# A helical minibinder against a VCBS repeat-containing protein

The target was a VCBS repeat-containing protein, or possibly one domain of it, and the binder was a 63-residue minibinder.

Target sequence: MKKHLQCGLTAALTLALLLTACGQKEADANDTPPDAQAGSLYEDFFTGDVTVTANLINAGVEATTSSFHAPDVYATKGVDGSDMDWTITRFALLDLDGDGADELVLNIDFSGEEEYVILTCYDGAVYANQIVYRGFLSPKADGTVAWSNGAFDNGYARFRFENGVLVYEDFASMSEGSDGNAVYTLNGESIDEAAYSAFLDEQAAKDDLAWTEFSVDAVNAALAG

Starting binder: MRFIDKYEWLKENFSTDDRQVQEFRSLFFFLHFLLKAGNTDPEALEKVRERMNELFEQLKRRR

In silico complex, binder last:
């Protein structure tokens, strides 16, 4: 039983509507002109004038939420006057869950280590989903990622969102069985090492996620384009 | 002891790859996020602080 995915929420929402507060964007990628409403909410995230619900995916408990009005969310000093900082270094816009609306992925330097926060919009609010340690490895342009709990407990996932909250959908994994031999799973089925190696080659051949150096202007330009 | 002092002590006494140290750091990052909000739920703040303190005590016992 994996504790970090203690989604106490048992409600699997069956979507009947594709309307979101940010979700003016059609299913087609590369729309021109830009979706001004979606861009407005992500722009407002950086000014601190938007309602934000924050979630820590690996807390082992229900995700916690709050509202923001802090203009320094994207670059801040430490809590309690400490020297602790975090700085957004890179971003990417992509449709992580395949619903036709882009998410905004932020790569953050927190005291010399990388953190990732994935923004999505739901019901007129921005949701900021903080990714677990080693939960966003080698991200691919198709929205798939590697994750790792160690050399003998690792795998690959894609994402979906439940009411703005990020959920991992694991589709491949490698683990150590009770007999000390590796156990490989792909799409819910046990497979042998040769088949898993072929999957690894196929996954590695995918295009990498394209990062852009962070600035508010660069984000706004990407949202407009 | 402030959370920044606890975090520095943990970095001095454990590998940065330690799973509980990383959980403490993730919660510390999350606490920054929540405390910058203008209307943060006090229950959410308490849960984060309590978990951070619990982790610190567990890690002290492991040293």
């Amino acid at each position: 039983m994996k504790k970090h995915l203690q989604c106490g929420l048992t409600a699997a929402l069956t979507l009947a509507l594709l309307l979101t507060a940010c979700g003016q964007k059609e299913a087609d990628a590369n729309d021109t002109p830009p979706d001004a409403q979606a861009g407005s909410l992500y722009e407002d995230f950086f000014t601190g004038d938007v309602t934000v619900t924050a979630n820590l995916i690996n807390a082992g408990v229900e995700a916690t939420t709050s509202s923001f009005h802090a203009p320094d969310v994207y670059a801040t000093k430490g809590v309690d006057g400490s020297d602790m900082d975090w700085t957004i270094t890179r971003f990417a816009l992509l449709d992580l869950d395949g619903d036709g609306a882009d998410e905004l992925v932020l790569n953050i330097d927190f005291s010399g280590e990388e953190e990732y926060v994935i923004l999505t919009c739901y019901d007129g609010a921005v949701y900021a989903n903080q990714i677990v340690y080693r939960g966003f490895l080698s991200p691919k342009a198709d929205g798939t990622v590697a994750w790792s709990n160690g050399a003998f407990d690792n795998g690959y996932a894609r994402f979906r969102f439940e009411n703005g909250v990020l959920v991992y959908e694991d589709f491949a994994s490698m683990s150590e069985g009770s007999d000390g031999n590796a156990v490989y799973t792909l799409n819910g089925e046990s497979i042998d090492e040769a088949a898993y190696s072929a999957f690894l080659d196929e996954q590695a051949a995918k295009d990498d996620l394209a990062w852009t150096e962070f600035s508010v202007d660069a984000v706004n330009a990407a949202l407009a384009g | 002891m402030r959370f920044i002092d606890k975090y520095e002590w943990l970095k001095e006494n454990f590998s940065t790859d330690d799973r509980q140290v990383q959980e403490f750091r993730s919660l510390f990052f999350f606490l920054h996020f929540l405390l910058k909000a203008g209307n943060t739920d006090p229950e959410a703040l308490e849960k984060v602080r309590e978990r951070m303190n619990e982790l610190f005590e567990q890690l002290k016992r492991r040293r």

The starting design lay against the target mainly through its second helix. Near that helix's beginning, binder R19, Q22 and R25 met target N149, Y133, and the acidic pair E113 and E115, respectively. Further along, binder F29, F30 and F33 covered a largely nonpolar surface that included target L56, F68, W86 and F110. The first helix reached target S82 and M84, and D17, in the connecting loop, formed a salt bridge with target R134.

All structures and binding effects described here were computed rather than measured. Each round edited the template, meaning the best design up to that point, and was compared with it.

## Round 1: R25M

Binder R25, in the second helix, formed salt bridges with target E113 and E115. Its replacement by methionine was predicted to improve on the template.

M25 rested against target Y133, while binder K11 took up a salt bridge with E113. A flexible nonpolar chain may have suited the tyrosine ring, with lysine compensating for part of the lost charge pairing. R25M was carried forward.

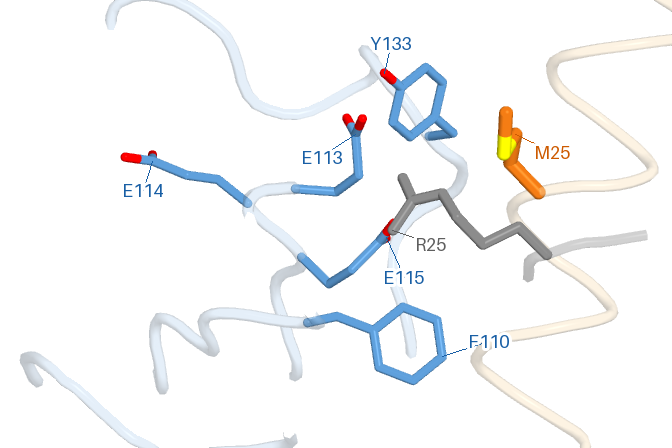
R25M is shown near target E113, E115 and Y133, with the old side chain gray, the new one orange and target residues blue. In every panel, a dashed line is a polar contact in that particular model; only those that persist from model to model count as bonds in the text.

## Round 2: K11Y+L27I

Binder K11, in the first helix, paired with target E113, and L27, in the second, lay against target L56. As a result of K11Y+L27I, much predicted affinity was lost.

I27 still met L56, but Y11 only grazed E113. Losing the salt bridge was a plausible cause, although the branched isoleucine could also have contributed. Both edits were discarded.

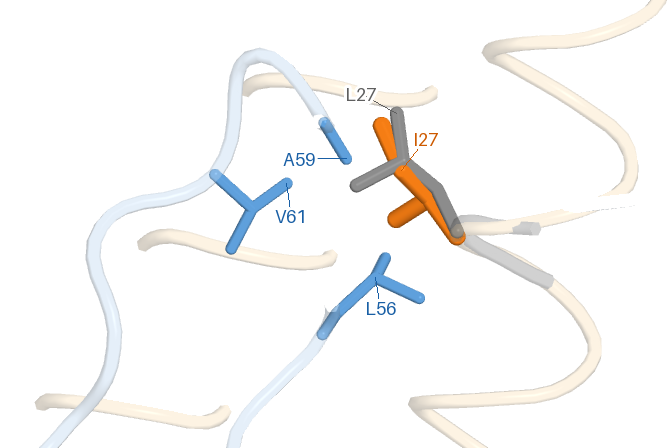
L27I is shown beside target L56, A59 and V61.

## Round 3: I4K+F29V

Binder I4, in the first helix, touched target M84, while F29 spread across target W86, I108, F110, E115, V117 and Q130. Judged against the template, the variant's modelled hold was firmer.

K4 lay along target D83 and M84, bringing a positive charge near an acidic loop. V29 kept F110, E115 and Q130, and binder H32 now reached W86. The smaller side chain may have let its neighbors settle, but neither edit was tested alone. Both entered the template.

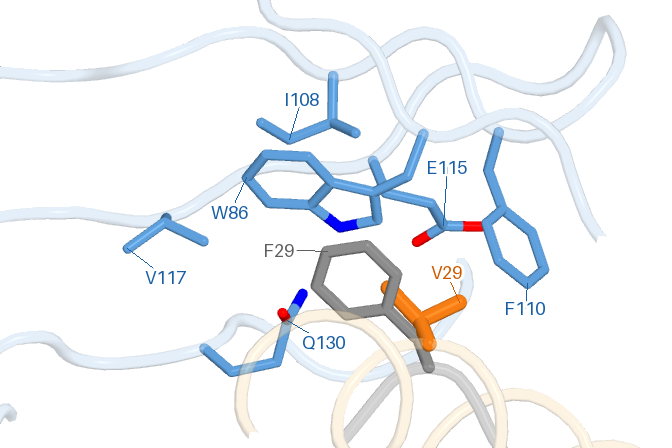
F29V is shown among target W86, I108, F110, E115, V117 and Q130.

## Round 4: K36P

Binder K36, near the end of the second helix, rested on target W86. The prediction for K36P placed it far below the template.

P36 made only glancing contact with target H69, and the binder shifted. Proline lacks both lysine's reach and the backbone NH that a helix uses for hydrogen bonding, so it probably disturbed the helix end as well as giving up W86. Lysine was retained.

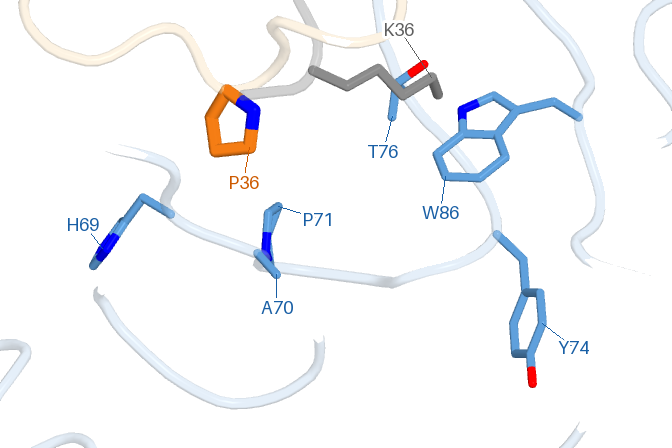
K36P is shown with target H69, Y74, T76 and W86.

## Round 5: F30I

Binder F30, midway along the second helix, covered target A54, N55, L56, V61 and Q130. F30I was expected to leave the binder attached much less tightly.

I30 kept only L56, and the binder changed position. Isoleucine is hydrophobic, but its short, branched shape apparently could not span the patch as a flat ring did. The template was unchanged.

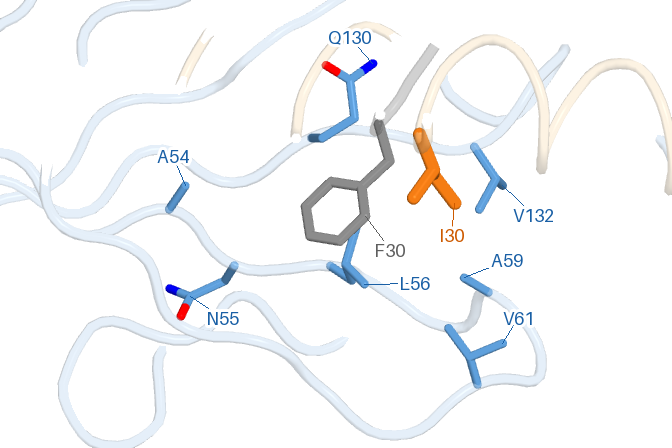
F30I is shown against target A54, N55, L56, V61 and Q130.

## Round 6: N39V

Binder N39, in the loop after the second helix, hydrogen-bonded to target S66. The N39V variant was predicted to be about as strong a binder as the template.

V39 had no lasting contact with the target. The original bond was probably worth little, as is common where water can replace a polar partner. The edit was not adopted.

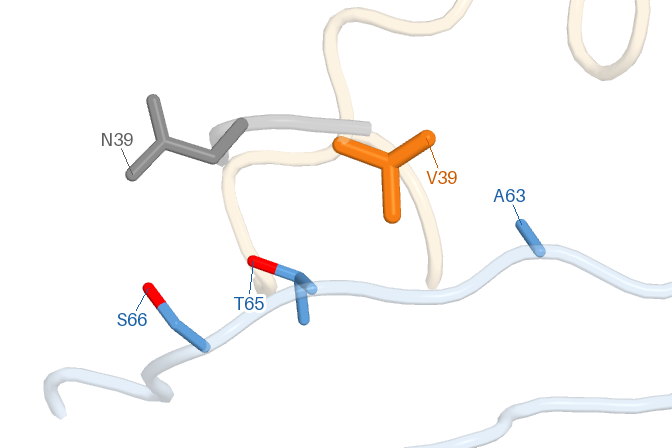
N39V is shown near target A63, T65 and S66.

## Round 7: V29I+H32Q

Binder V29 touched target F110, E115 and Q130. One helical turn away, H32 met target S82, M84, W86 and F110 and hydrogen-bonded to the M84 backbone. The double edit was a large predicted regression.

I29 kept F110 and E115, while Q32 kept only F110. Glutamine can form hydrogen bonds, but perhaps could not reproduce the ring's combination of packing and bond geometry. The contacts pointed toward H32Q without isolating it, and neither edit was kept.

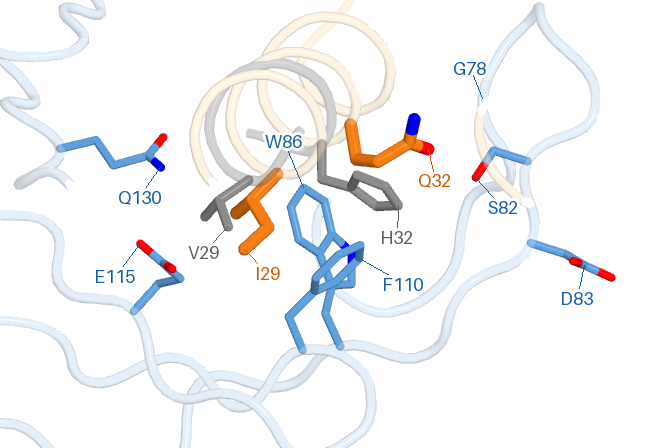
H32Q and V29I are shown with target S82, W86, F110, E115 and Q130.

## Round 8: K11P

Binder K11 still supplied the salt bridge to target E113. With proline in its place, computed affinity fell sharply.

P11 made no steady contact, the binder moved, and its Y7 left target M84. Both replacements tried here removed the positive charge, suggesting that it mattered, though proline probably also distorted the first helix. K11 stayed.

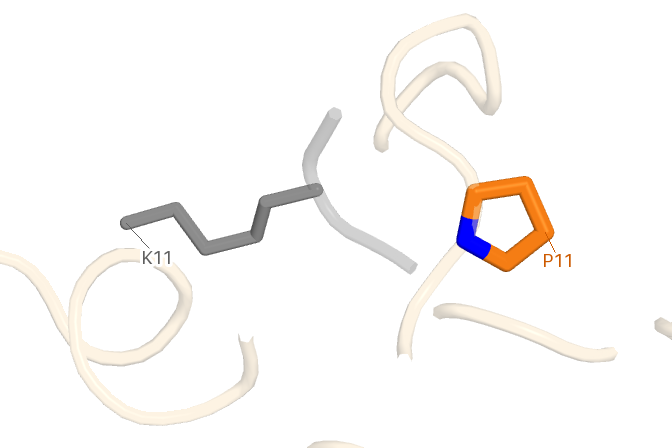
K11P is shown with the old binder laid onto the new pose and no target residue close enough to draw.

## Round 9: F28Q

Binder F28, in the second helix, lay against target M84 and F110. Compared with the template, the F28Q variant's predicted grip was far looser.

Q28 touched the same residues, so the contacts alone did not explain the drop. A polar amide was presumably a poorer partner for methionine and phenylalanine than an aromatic ring. The edit was dropped.

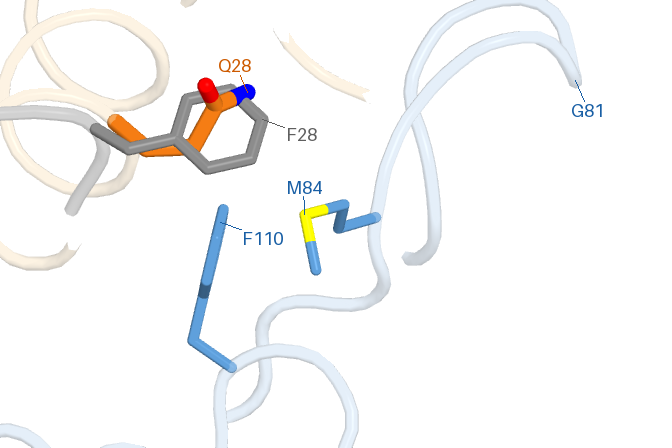
F28Q is shown beside target G81, M84 and F110.

## Round 10: Q22A+L27V+F33H

In the binder's second helix, Q22 touched target Y133, L27 touched L56, and F33 nestled among F45, A54, F68, W86, V117 and A128. Modelling put the triple variant far below the template.

A22 and V27 kept their partners, but H33 lay against target V73 and Y74, and the binder shifted. The more polar ring probably suited the hydrophobic pocket poorly, although the other edits could have shared the blame. None was retained.

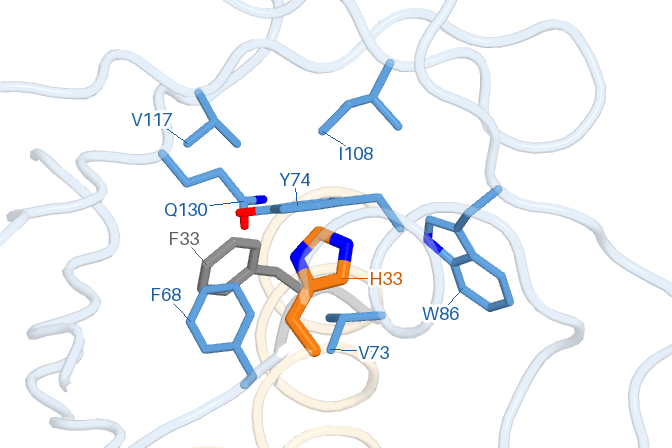
F33H is shown with target F68, V73, Y74, W86 and V117.

## Round 11: R2K+S26N+A37G

Binder R2, at the N-terminus, brushed target D80 and D83. S26, in the second helix, touched target L56 and V132 and hydrogen-bonded to the Y133 backbone. A37, just beyond that helix, met target T65 and F68. Together, the edits were expected to make binding tighter.

K2 settled against D80. N26 kept serine's contacts and added a hydrogen bond from its own backbone to target Q130, while G37 made only light contact. Elsewhere, binder Y7 reached target F110 and T16 bonded to Y133. Several small adjustments may have added up, with no single edit demonstrably responsible. All three joined the template.

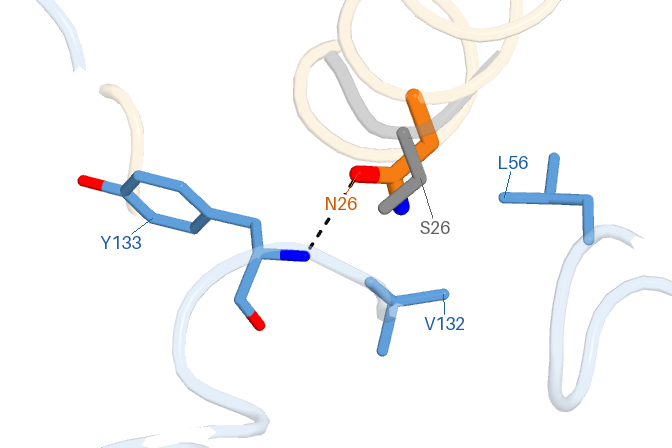
S26N is shown beside target L56, V132 and Y133.

## Round 12: Y7F+G38D+A44L

Binder Y7, in the first helix, touched target M84 and F110. The backbone of G38, in the loop after the second helix, hydrogen-bonded to target T65, S66 and S67, and A44, in the third helix, met target A63. This variant was a much weaker predicted binder than the template.

F7 touched target F110 and S111, while D38 and L44 barely reached the target. Glycine may have allowed a close backbone approach that aspartate could not, but the edits were not separated. All were set aside.

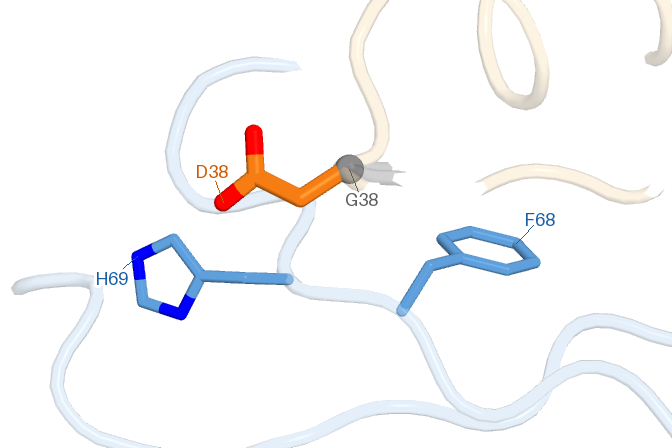
G38D is shown near target F68 and H69, with the old binder laid onto the new pose.

## Round 13: K4A+D17E+F30R

Binder K4 lay against target S82 and M84, D17 paired with target R134, and F30 covered the patch around target L56. The combination was a severe predicted setback.

No reliable bound arrangement emerged, so new contacts could not be assigned. Placing charged arginine on a largely nonpolar patch was a reasonable suspect, but remained an inference. The template stood.

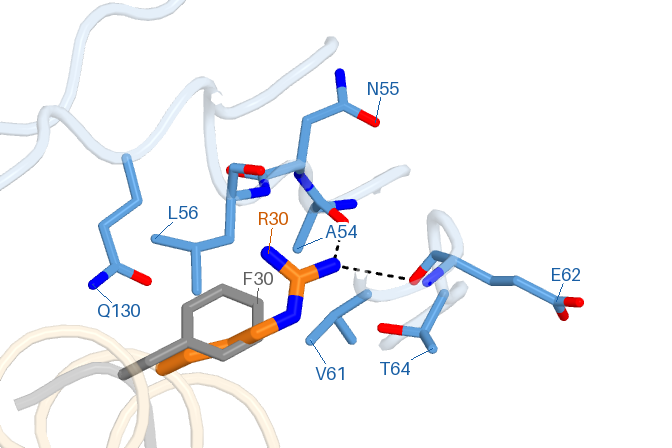
F30R is shown with target A54, N55, L56, V61 and Q130.

## Round 14: F30Y

Binder F30 again offered its ring to target A54, N55, L56, V61 and Q130. F30Y cost predicted affinity, though less than the earlier changes involving this position.

Y30 preserved those contacts and added a hydrogen bond to the A54 backbone, but binder L34 and A44 lost target A63. The ring probably preserved much of the fit, while accommodating the hydroxyl may have cost more than its bond repaid. Phenylalanine remained.

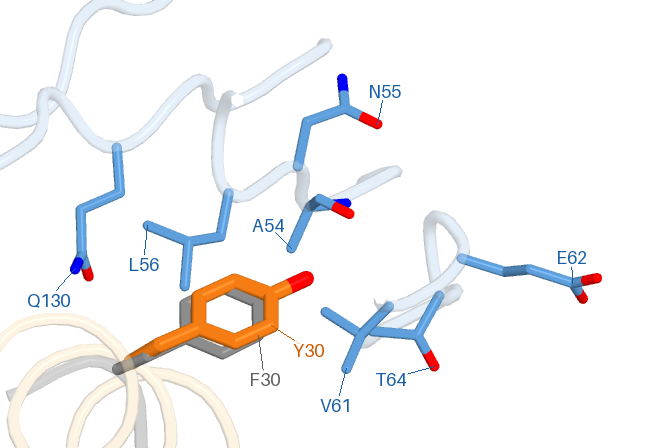
F30Y is shown among target A54, N55, L56, V61 and T64.

## Round 15: D17E+F28L+A44R

Binder D17 paired with target R134, F28 rested on target M84 and F110, and A44 touched target A63. Against the template, the variant's computed hold was much looser.

E17 kept the salt bridge, L28 kept both partners, and R44 gained a salt bridge with target E62. However, binder Y7 lost target F110, L27 lost L56, and T16 lost its bond to Y133. Together with F28Q, this suggested a preference for a ring at position 28, though F28L was not isolated. The edits were discarded.

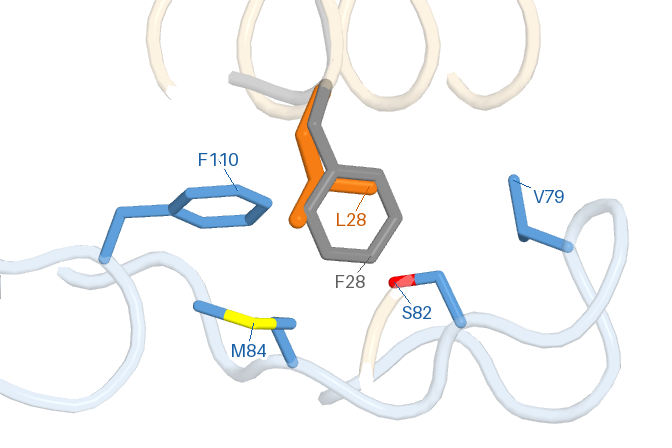
F28L is shown with target V79, S82, M84 and F110.

## Round 16: F30D

Binder F30 spanned the target surface from A54 and L56 to V61 and Q130. The F30D prediction fell far below the template.

D30 left that patch and hydrogen-bonded to the backbone of target I57 as the binder shifted. A short, charged side chain presumably could not replace the broad nonpolar face. The edit was not kept.

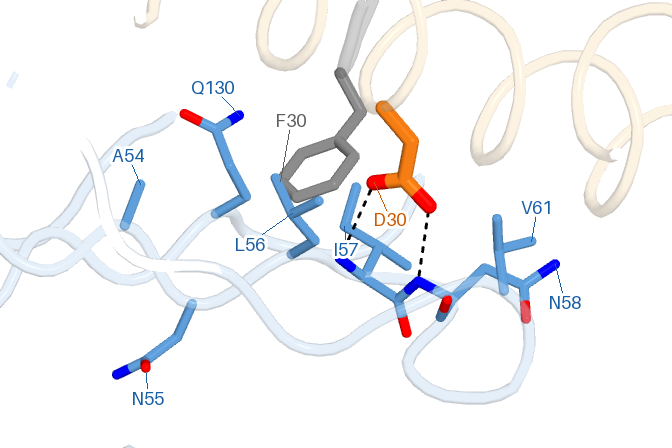
F30D is shown near target A54, L56, I57 and V61.

## The final design

The best design was the template from round 11, carrying R2K+I4K+R25M+S26N+F29V+A37G. It was predicted to bind far better than the start, with a confidently modelled interface.

Final binder: MKFKDKYEWLKENFSTDDRQVQEFMNLFVFLHFLLKGGNTDPEALEKVRERMNELFEQLKRRR

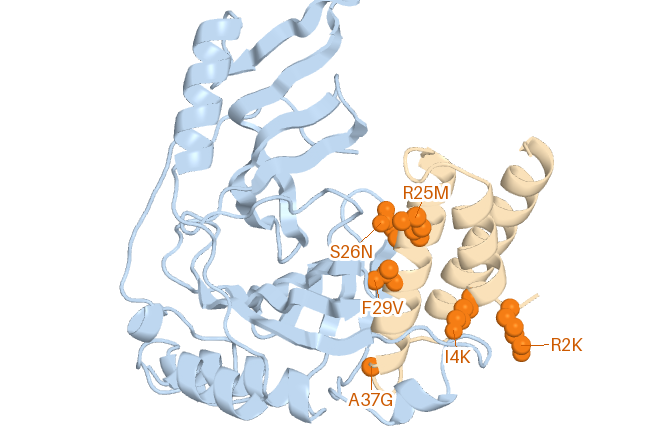
The final complex is shown with the target pale blue, the binder pale orange and the side chains that differ from the start as orange spheres.

## What the target wants from a binder

The predictions favored an intact second helix presenting rings to the target's nonpolar surface. The clearest preferences were binder F30 against target A54, L56 and V61, and F28 against target M84 and F110. Combined edits also supported F33 in the pocket around target F68 and W86, and H32 beside the M84 backbone. Valine sufficed at binder position 29, and methionine, facing target Y133, was preferred to arginine at 25.

Around this core, the favored binder placed K11 opposite target E113, D17 opposite R134, and lysines at positions 2 and 4 near the acidic loop containing D80. Its N26 bonded to the target's Y133 backbone, K36 lay on W86, and G38 sat close to the T65–S67 stretch. The side-chain bond from binder N39 appeared dispensable.

The predictions argued against proline at binder positions 11 and 36, and against smaller, polar or charged replacements for the core rings. An added hydrogen bond or salt bridge did not ensure a better modelled binder when the surrounding packing was lost.